Minibinder design against a Sphingomonas chalcone isomerase domain-containing protein

This site on a chalcone isomerase domain-containing protein from Sphingomonas poses a mixed chemical problem. An exposed strand edge offers backbone hydrogen bonds, while the surface beside it mixes aromatic, aliphatic and charged side chains with proline-containing loops. A binder has to cover the nonpolar parts without leaving polar groups buried and unpaired. All structures and outcomes here are computed, and none is a measurement of binding.

Target sequence: MLGLLIAASVAASNPGWAKFSRQTIGIGPTVTIGRFDEKGTKRSIHWFRFQEDVRVQKDKARTLWADSRNCPAVRTALDALSDVRFGVQAPPDRNDGPVVIQLDGVGYTFENRLAFGPGKEIVSIYARERSPLAIWIDATLDGLKPCWSETAPEQ

Starting binder: GSFIEIRKYKNHKYIFNYKDNIINSAIYKAVAPGSDDYYLIATAEHEVDSEEDALEVIELRPKEFVRRYIEK

Backbone model:
Amino acid sequence: MLGLLIAASVAASNPGWAKFSRQTIGIGPTVTIGRFDEKGTKRSIHWFRFQEDVRVQKDKARTLWADSRNCPAVRTALDALSDVRFGVQAPPDRNDGPVVIQLDGVGYTFENRLAFGPGKEIVSIYARERSPLAIWIDATLDGLKPCWSETAPEQ
Amino acid sequence: GSFIEIRKYKNHKYIFNYKDNIINSAIYKAVAPGSDDYYLIATAEHEVDSEEDALEVIELRPKEFVRRYIEK
């Protein structure tokens, strides 16, 4: 039995506890948010995983990572997230034209994977441009731009 | 079994569809306080172990959703 201890990287399939997207005509990248406890210290390390939509750029589909050890924007985004009030947006215009016109805009989604009651819950919240959630997603993506790395965080 | 339940709370309408130990719900917000017109703001999927557990979740969900996501 070989007793080598090798630090494990966060898996590309790890579902995290949340996921958000910014999509144009239903296509766009997905960002997953997760956490692990740092070995030795037990401090929480928060990570973001960016995954491009393979349907659009198969030959350039990449997985990128940022984590709270090296990227202050990770903590900034998470702190700001606690203040985002979901569902704050103007109702749809009752005189809107065909649904196709509304589908040409940018859509925002936030998915939360948390326990509630006796089971597992996945909640998906939808938002339009200029809502608090949309503002948070755009600011978070902008803030993470200098942080993206091809290397998954070591646990 | 399977069933549909509807709950209203604080200008939100919840439609729960239970089948095969899964609750699928759609969450709507009234276009104005007291309005009968609604628009979709969220969906949810919840795995449960039994119909009894599902009914418990359905009773608690509307208040917890508002507290967690809307009013904070």

The binder has 72 residues, and every target residue mentioned is numbered 81 or higher. At the start, the binder's fourth strand pairs with target K120 to Y126, its helix lies across target F116 and P118, and its C-terminal end meets the target loop around F86. Each candidate is built on and compared with the baseline, the best design so far, which is initially the starting binder.

The first candidate carries Y39F and Y69M. Binder Y39 rests on target P91 and P92, while Y69 packs against F86, V123 and I125 and hydrogen bonds to N112. The modelled interaction gets weaker. F39 shifts to A90 and P91, and M69 keeps a backbone bond to F86 but loses V123 and N112. The lost tyrosine contacts may explain this, though either substitution could be responsible.

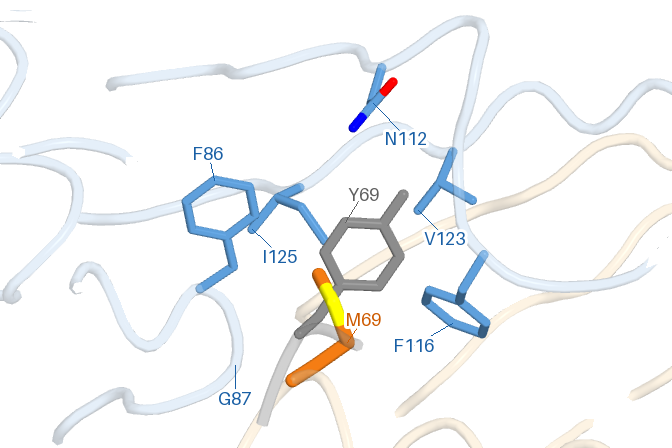
Y69M near target F86, N112, V123 and I125, with the old side chain gray, the new one orange and target residues blue. Throughout, dashed lines are the polar contacts of just the one model drawn; the text counts only contacts that most of the models share.

E45V, D53W and E64F come together. Binder E45 pairs through its backbone with target I122, and the helix residues D53 and E64 touch P118 and F116 respectively. The modelled interaction is far weaker, with no reliable placement of the binder. The added aromatic rings may crowd the helix face, but the effects cannot be separated.

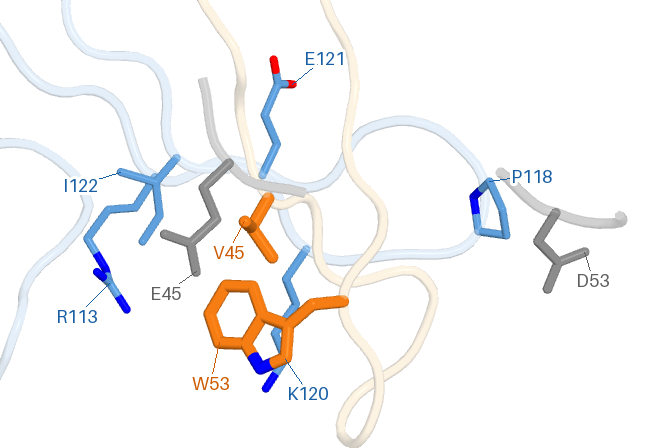
D53W and E45V laid onto the earlier pose, near target P118, K120, E121 and I122.

A42G removes the strand methyl group that sits against target I125. The modelled interaction is essentially unchanged, and the baseline stays. G42 only grazes S124 to Y126, while binder F65 now packs against V123 and I125, perhaps making up for the missing methyl.

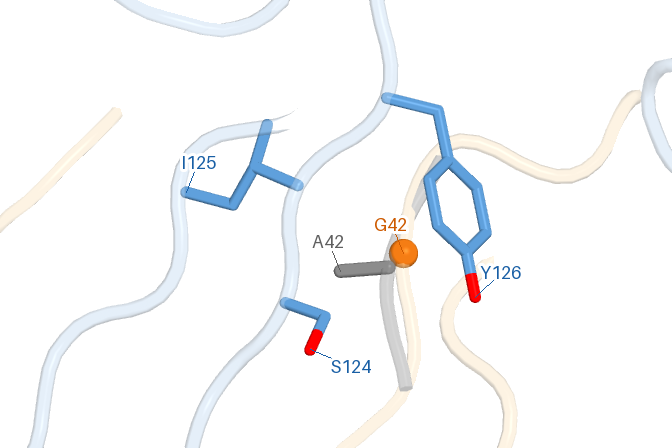
A42G beside target S124, I125 and Y126.

The next candidate combines I41L and L60Y. Binder I41 makes a backbone hydrogen bond with target Y126, and L60 lies against F116. The modelled interaction holds about level, so neither is kept. L41 preserves the pairing and reaches G87, Y60 finds no lasting partner, and binder H46 loses F116 and K120. Either these changes matter little or they cancel.

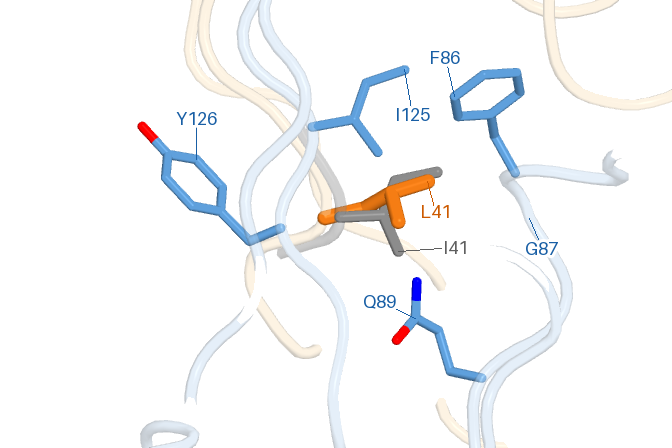
I41L among target F86, G87, Q89, I125 and Y126.

E45G strips the side chain from the binder residue paired with target I122. This weakens the modelled interaction. G45 makes only glancing contact, binder E47 loses its backbone bond with K120, and H46 leaves F116. Glycine is flexible and a poor strand former, so this end of the pairing probably frays.

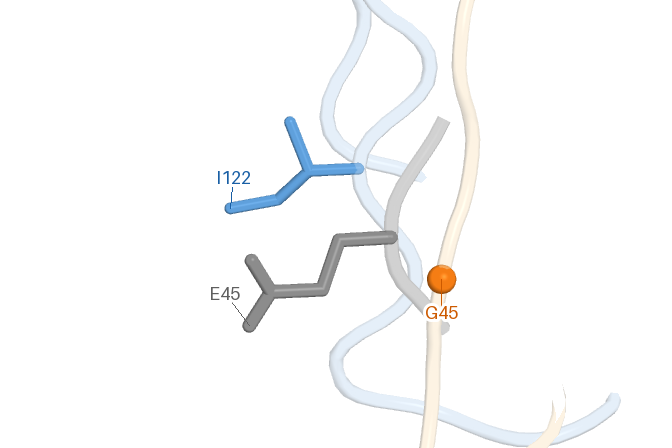
E45G opposite target I122.

A44V enlarges a strand residue that packs against target V123. The modelled interaction comes out weaker. V44 still touches V123, but binder V57 loses F116. The branched side chain may take up room that the helix needs to settle onto the target.

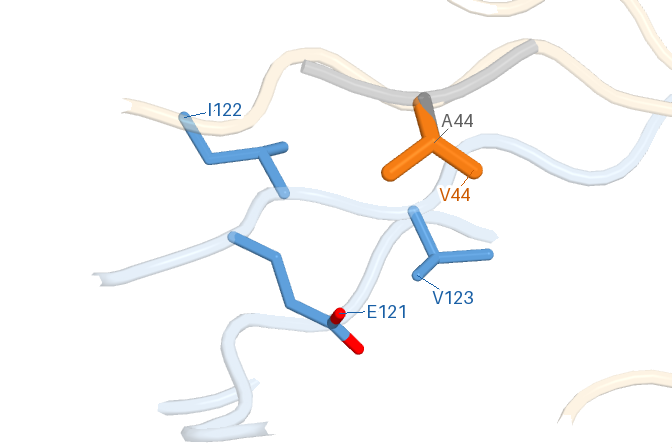
A44V beside target E121, I122 and V123.

T43N is paired with E71F. Binder T43 pairs with the backbone of target S124 and both packs against and hydrogen bonds to Y126, whereas E71 just brushes R85. The result is a weaker modelled interaction. Both new residues keep the old contacts, yet binder Y69 loses V123 and I70 loses its hydrogen bond to R85. The C-terminal end seems to shift, although the contacts do not show which substitution moves it.

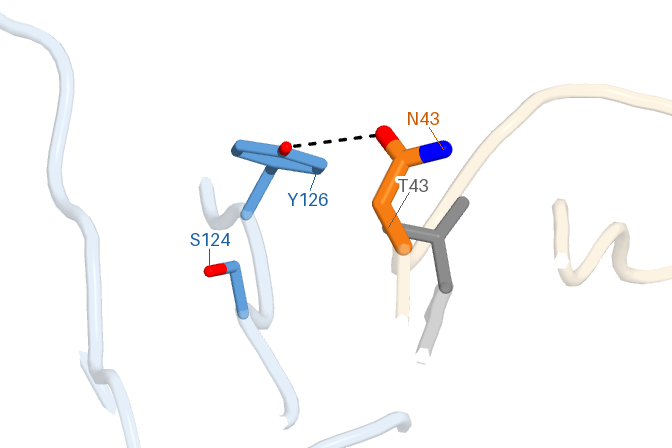
T43N beside target S124 and Y126.

I41Y, A42E and E64I replace binder residues that pair with target Y126, pack against I125 and touch F116, respectively. The modelled interaction weakens sharply, and the binder has no dependable position. Placing a carboxylate against nonpolar I125 is a plausible cause, though the other substitutions may contribute.

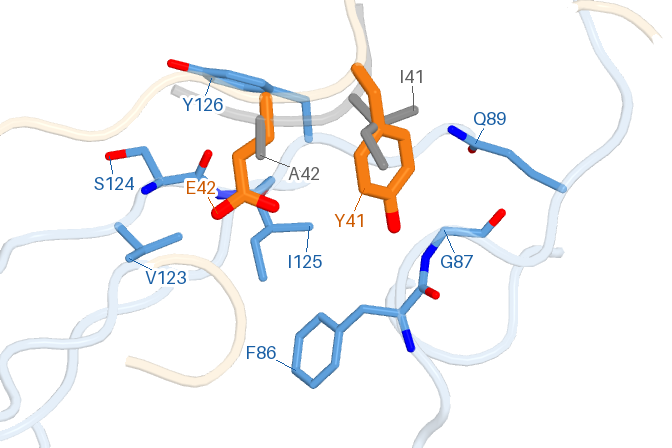
I41Y and A42E laid onto the earlier pose, near target F86, G87, I125 and Y126.

Another candidate brings L40F, I41V and K72W. Binder L40 skims target Y126, I41 pairs with it, and K72 packs against V84 and F86 while hydrogen bonding to the V84 backbone. The modelled interaction becomes much weaker. F40 packs against Y126 and V41 stays paired, but W72 only grazes R85. Binder T43 and I70 also lose their hydrogen bonds to Y126 and R85. Loss of the C-terminal anchor is a likely contributor.

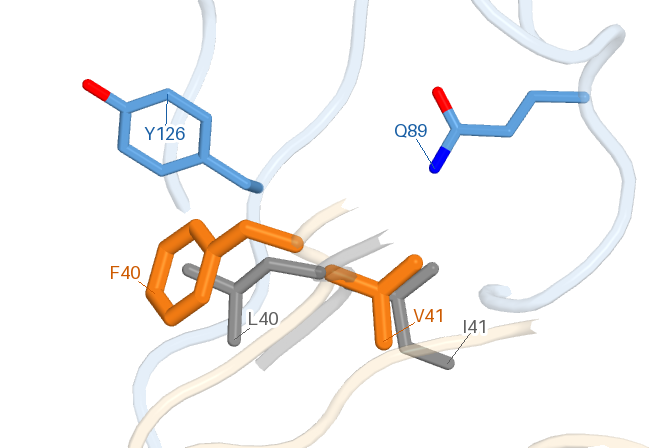
I41V and L40F near target Q89 and Y126.

L40M and A42M put methionines where the binder lightly touches target Y126 and packs against I125. A far weaker modelled interaction follows, without a trustworthy arrangement of the complex. Position 42 tolerates glycine but appears in poor candidates as glutamate and methionine, which suggests limited room, although neither larger residue is tested alone.

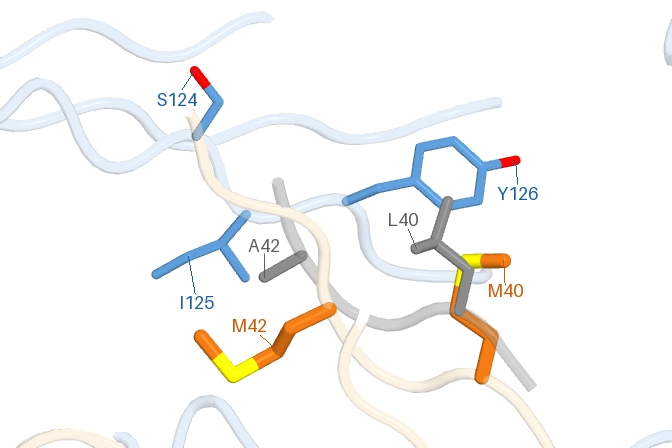
A42M and L40M near target S124, I125 and Y126.

E45R reverses the charge of the binder residue paired with target I122. The modelled interaction gets stronger, and this candidate becomes the baseline. R45 keeps the backbone pairing and shows no new side-chain partner. Binder K72 gains a hydrogen bond to the S82 backbone, while H46 loses contacts with F116 and G119. The contacts do not explain the gain, though arginine may support the strand as glycine cannot while suiting the local charge better than glutamate.

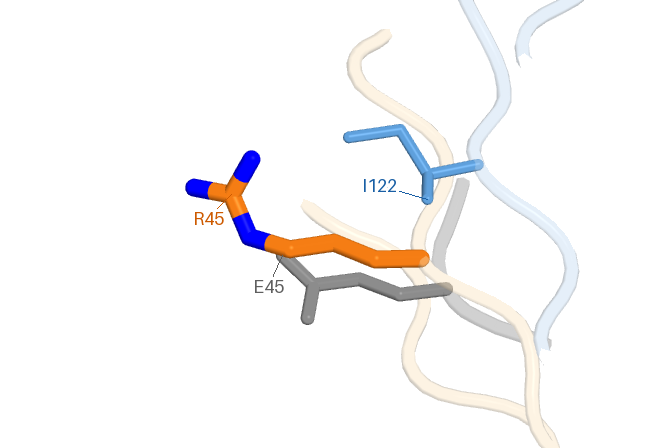
E45R opposite target I122.

On this baseline come I41F, E64L and F65R. Binder I41 pairs with target Y126, E64 touches F116, and F65 lies at the edge of V123. The modelled interaction is much weaker, and no convincing complex forms. Arginine may be ill suited to the nonpolar surroundings of position 65. Every candidate with an aromatic residue at 41 or a hydrophobic one at 64 also fares badly, so the cause remains open.

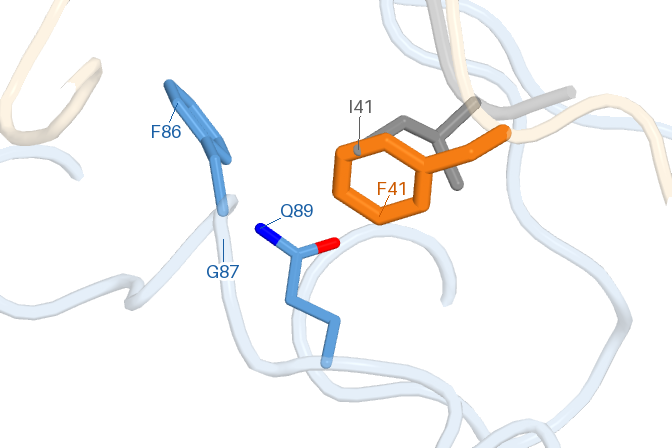
I41F near target F86, G87 and Q89.

R68K and Y69R alter adjacent helix residues. In this baseline, binder R68 only skirts target N112 and L114, while Y69 bonds to N112 and the F86 backbone and packs against F86, V123 and I125. The modelled interaction weakens greatly. K68 has no consistent contact, R69 touches only L114, and binder K72 loses S82. A charged side chain probably cannot replace the ring on this nonpolar patch.

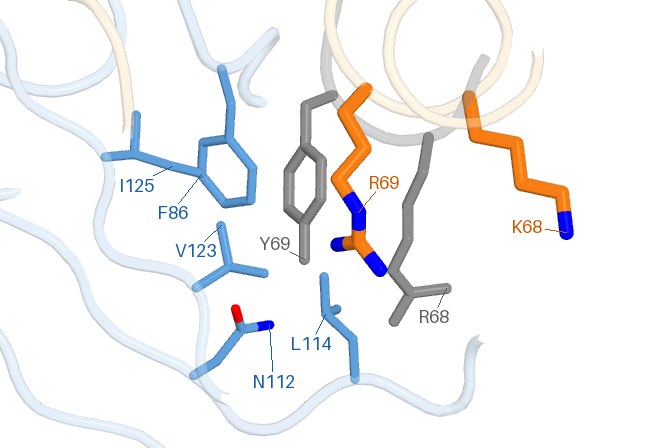
Y69R and R68K near target F86, N112, L114, V123 and I125.

R68N and E71W change binder residues with only marginal contacts, to target N112 and L114 and to R85 respectively. The modelled interaction ends up far weaker, and the binder's placement is uncertain. Such light contacts do not account for this. Asparagine's low helix propensity or the bulk of tryptophan may disturb the end of the helix.

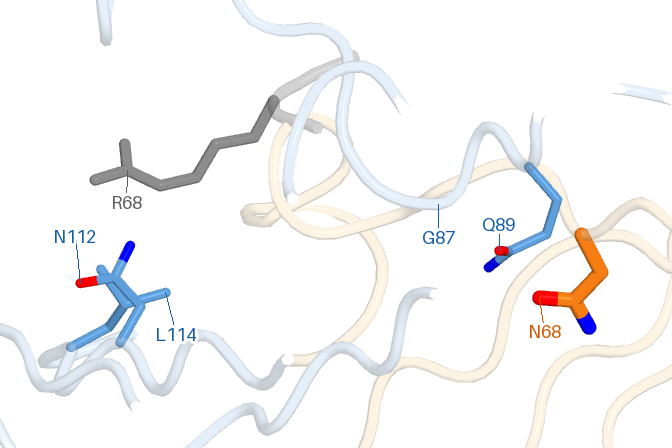
R68N laid onto the earlier pose, near target N112 and L114.

R61Y is combined with K72R. Binder R61 packs against target F116 and E121 and forms a salt bridge with E121, and K72 hydrogen bonds to the S82 backbone. The modelled interaction strengthens, and both substitutions enter the baseline. Y61 keeps the packing and hydrogen bonds to E121. R72 bonds to the backbones of L81 and V84 and lies against S82, R85 and F86. Tyrosine plausibly suits a partly aromatic, partly acidic patch, and arginine can bridge several carbonyls, but neither is tested separately.

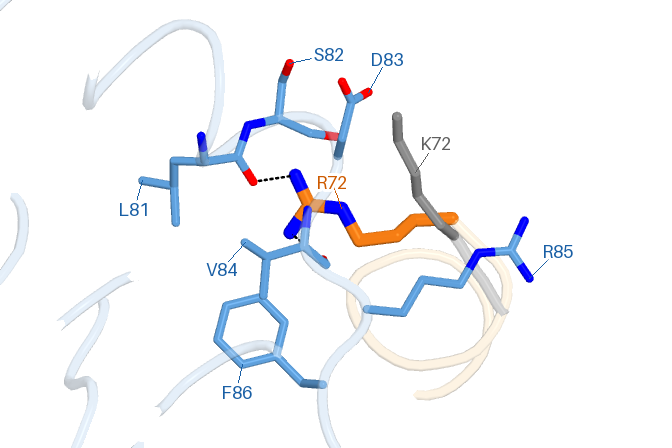
K72R beside target L81, S82, V84, R85 and F86.

H46M and R68Y follow. Binder H46 packs against target F116 and E121, and R68 now touches L114 and forms a salt bridge with E121. This makes the modelled interaction far weaker. M46 retains only E121 and Y68 only L114, while binder E56 and V57 leave P118 and L60 leaves F116. The helix appears to lose its seating, which either substitution could cause.

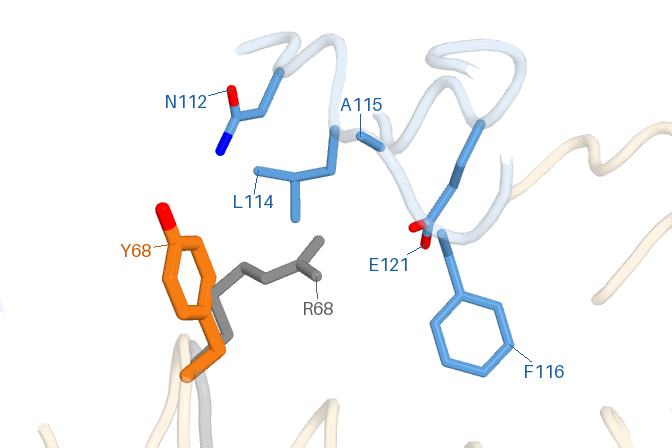
R68Y near target N112, L114, F116 and E121.

S25V, H46I and L60D are introduced together. Binder S25 has no regular target contact, H46 packs against F116 and E121, and L60 touches F116. The modelled interaction grows stronger, so all three are carried forward. V25 stays off the interface, I46 packs against G119 and E121, and D60 still touches F116. Binder R68 also reaches F116, and Y39 bonds to the Q89 backbone. Valine and isoleucine favor strands and may steady the binder's sheet, but no single substitution can be credited.

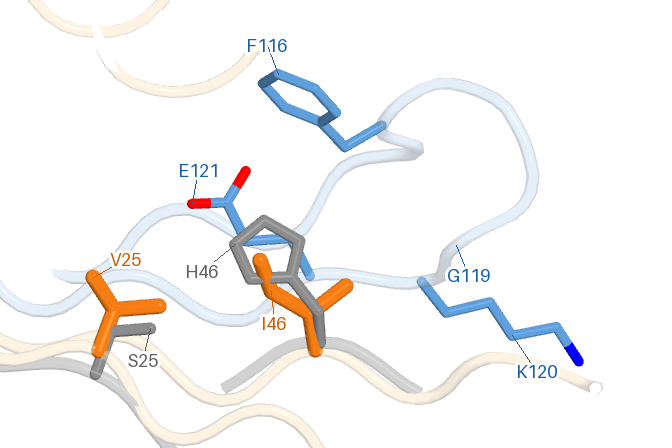
H46I and S25V, shown with target F116, G119, K120 and E121.

I41L is tried with R68K. Binder I41 pairs with target Y126, and R68 packs against L114 and F116 and forms a salt bridge with E121. There is little change in the modelled interaction, and the baseline stands. L41 adds contacts with G87 and I125, K68 keeps only L114, and binder V31 and Y39 lose P91. The salt bridge therefore seems dispensable or compensated, and Y69R looks the likelier cause of the earlier drop with R68K.

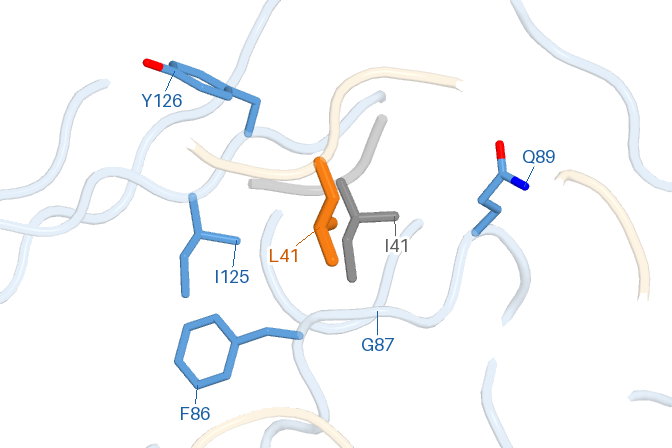
I41L among target F86, G87, Q89, I125 and Y126.

The best design overall carries S25V, E45R, H46I, L60D, R61Y and K72R. Its modelled interaction is far stronger than that of the starting binder, and its interface is predicted with confidence.

Final binder: GSFIEIRKYKNHKYIFNYKDNIINVAIYKAVAPGSDDYYLIATARIEVDSEEDALEVIEDYPKEFVRRYIER

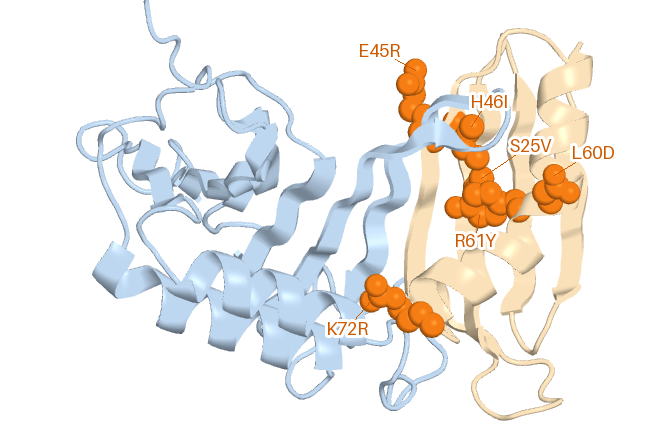
The whole final complex, with the target pale blue, the binder pale orange and side chains that differ from the start as orange spheres.

For this target, the predictions favor a well-formed strand at binder positions 41 to 47, paired with target K120 to Y126. They favor isoleucine or leucine at 41, small residues at 42 and 44 against I125 and V123, and arginine at 45. The best design also keeps threonine at 43 beside Y126 and has isoleucine at 46.

Beside the strand, the predictions favor a helix seated on target F116 and P118, with tyrosine at 61 meeting both F116 and E121, and a long basic residue at 68. Position 60 appears permissive. The C-terminal end does best with tyrosine at 69, covering F86, V123 and I125 while bonding to N112, and arginine at 72 against the backbone of L81 and V84.

Glycine at 45 and valine at 44 each weaken the modelled interaction on their own. The predictions also disfavor replacing Y69, large side chains at 42, aromatics at 41, 68, 71 or 72, and hydrophobic residues at 64, though these warnings rest on candidates with several substitutions.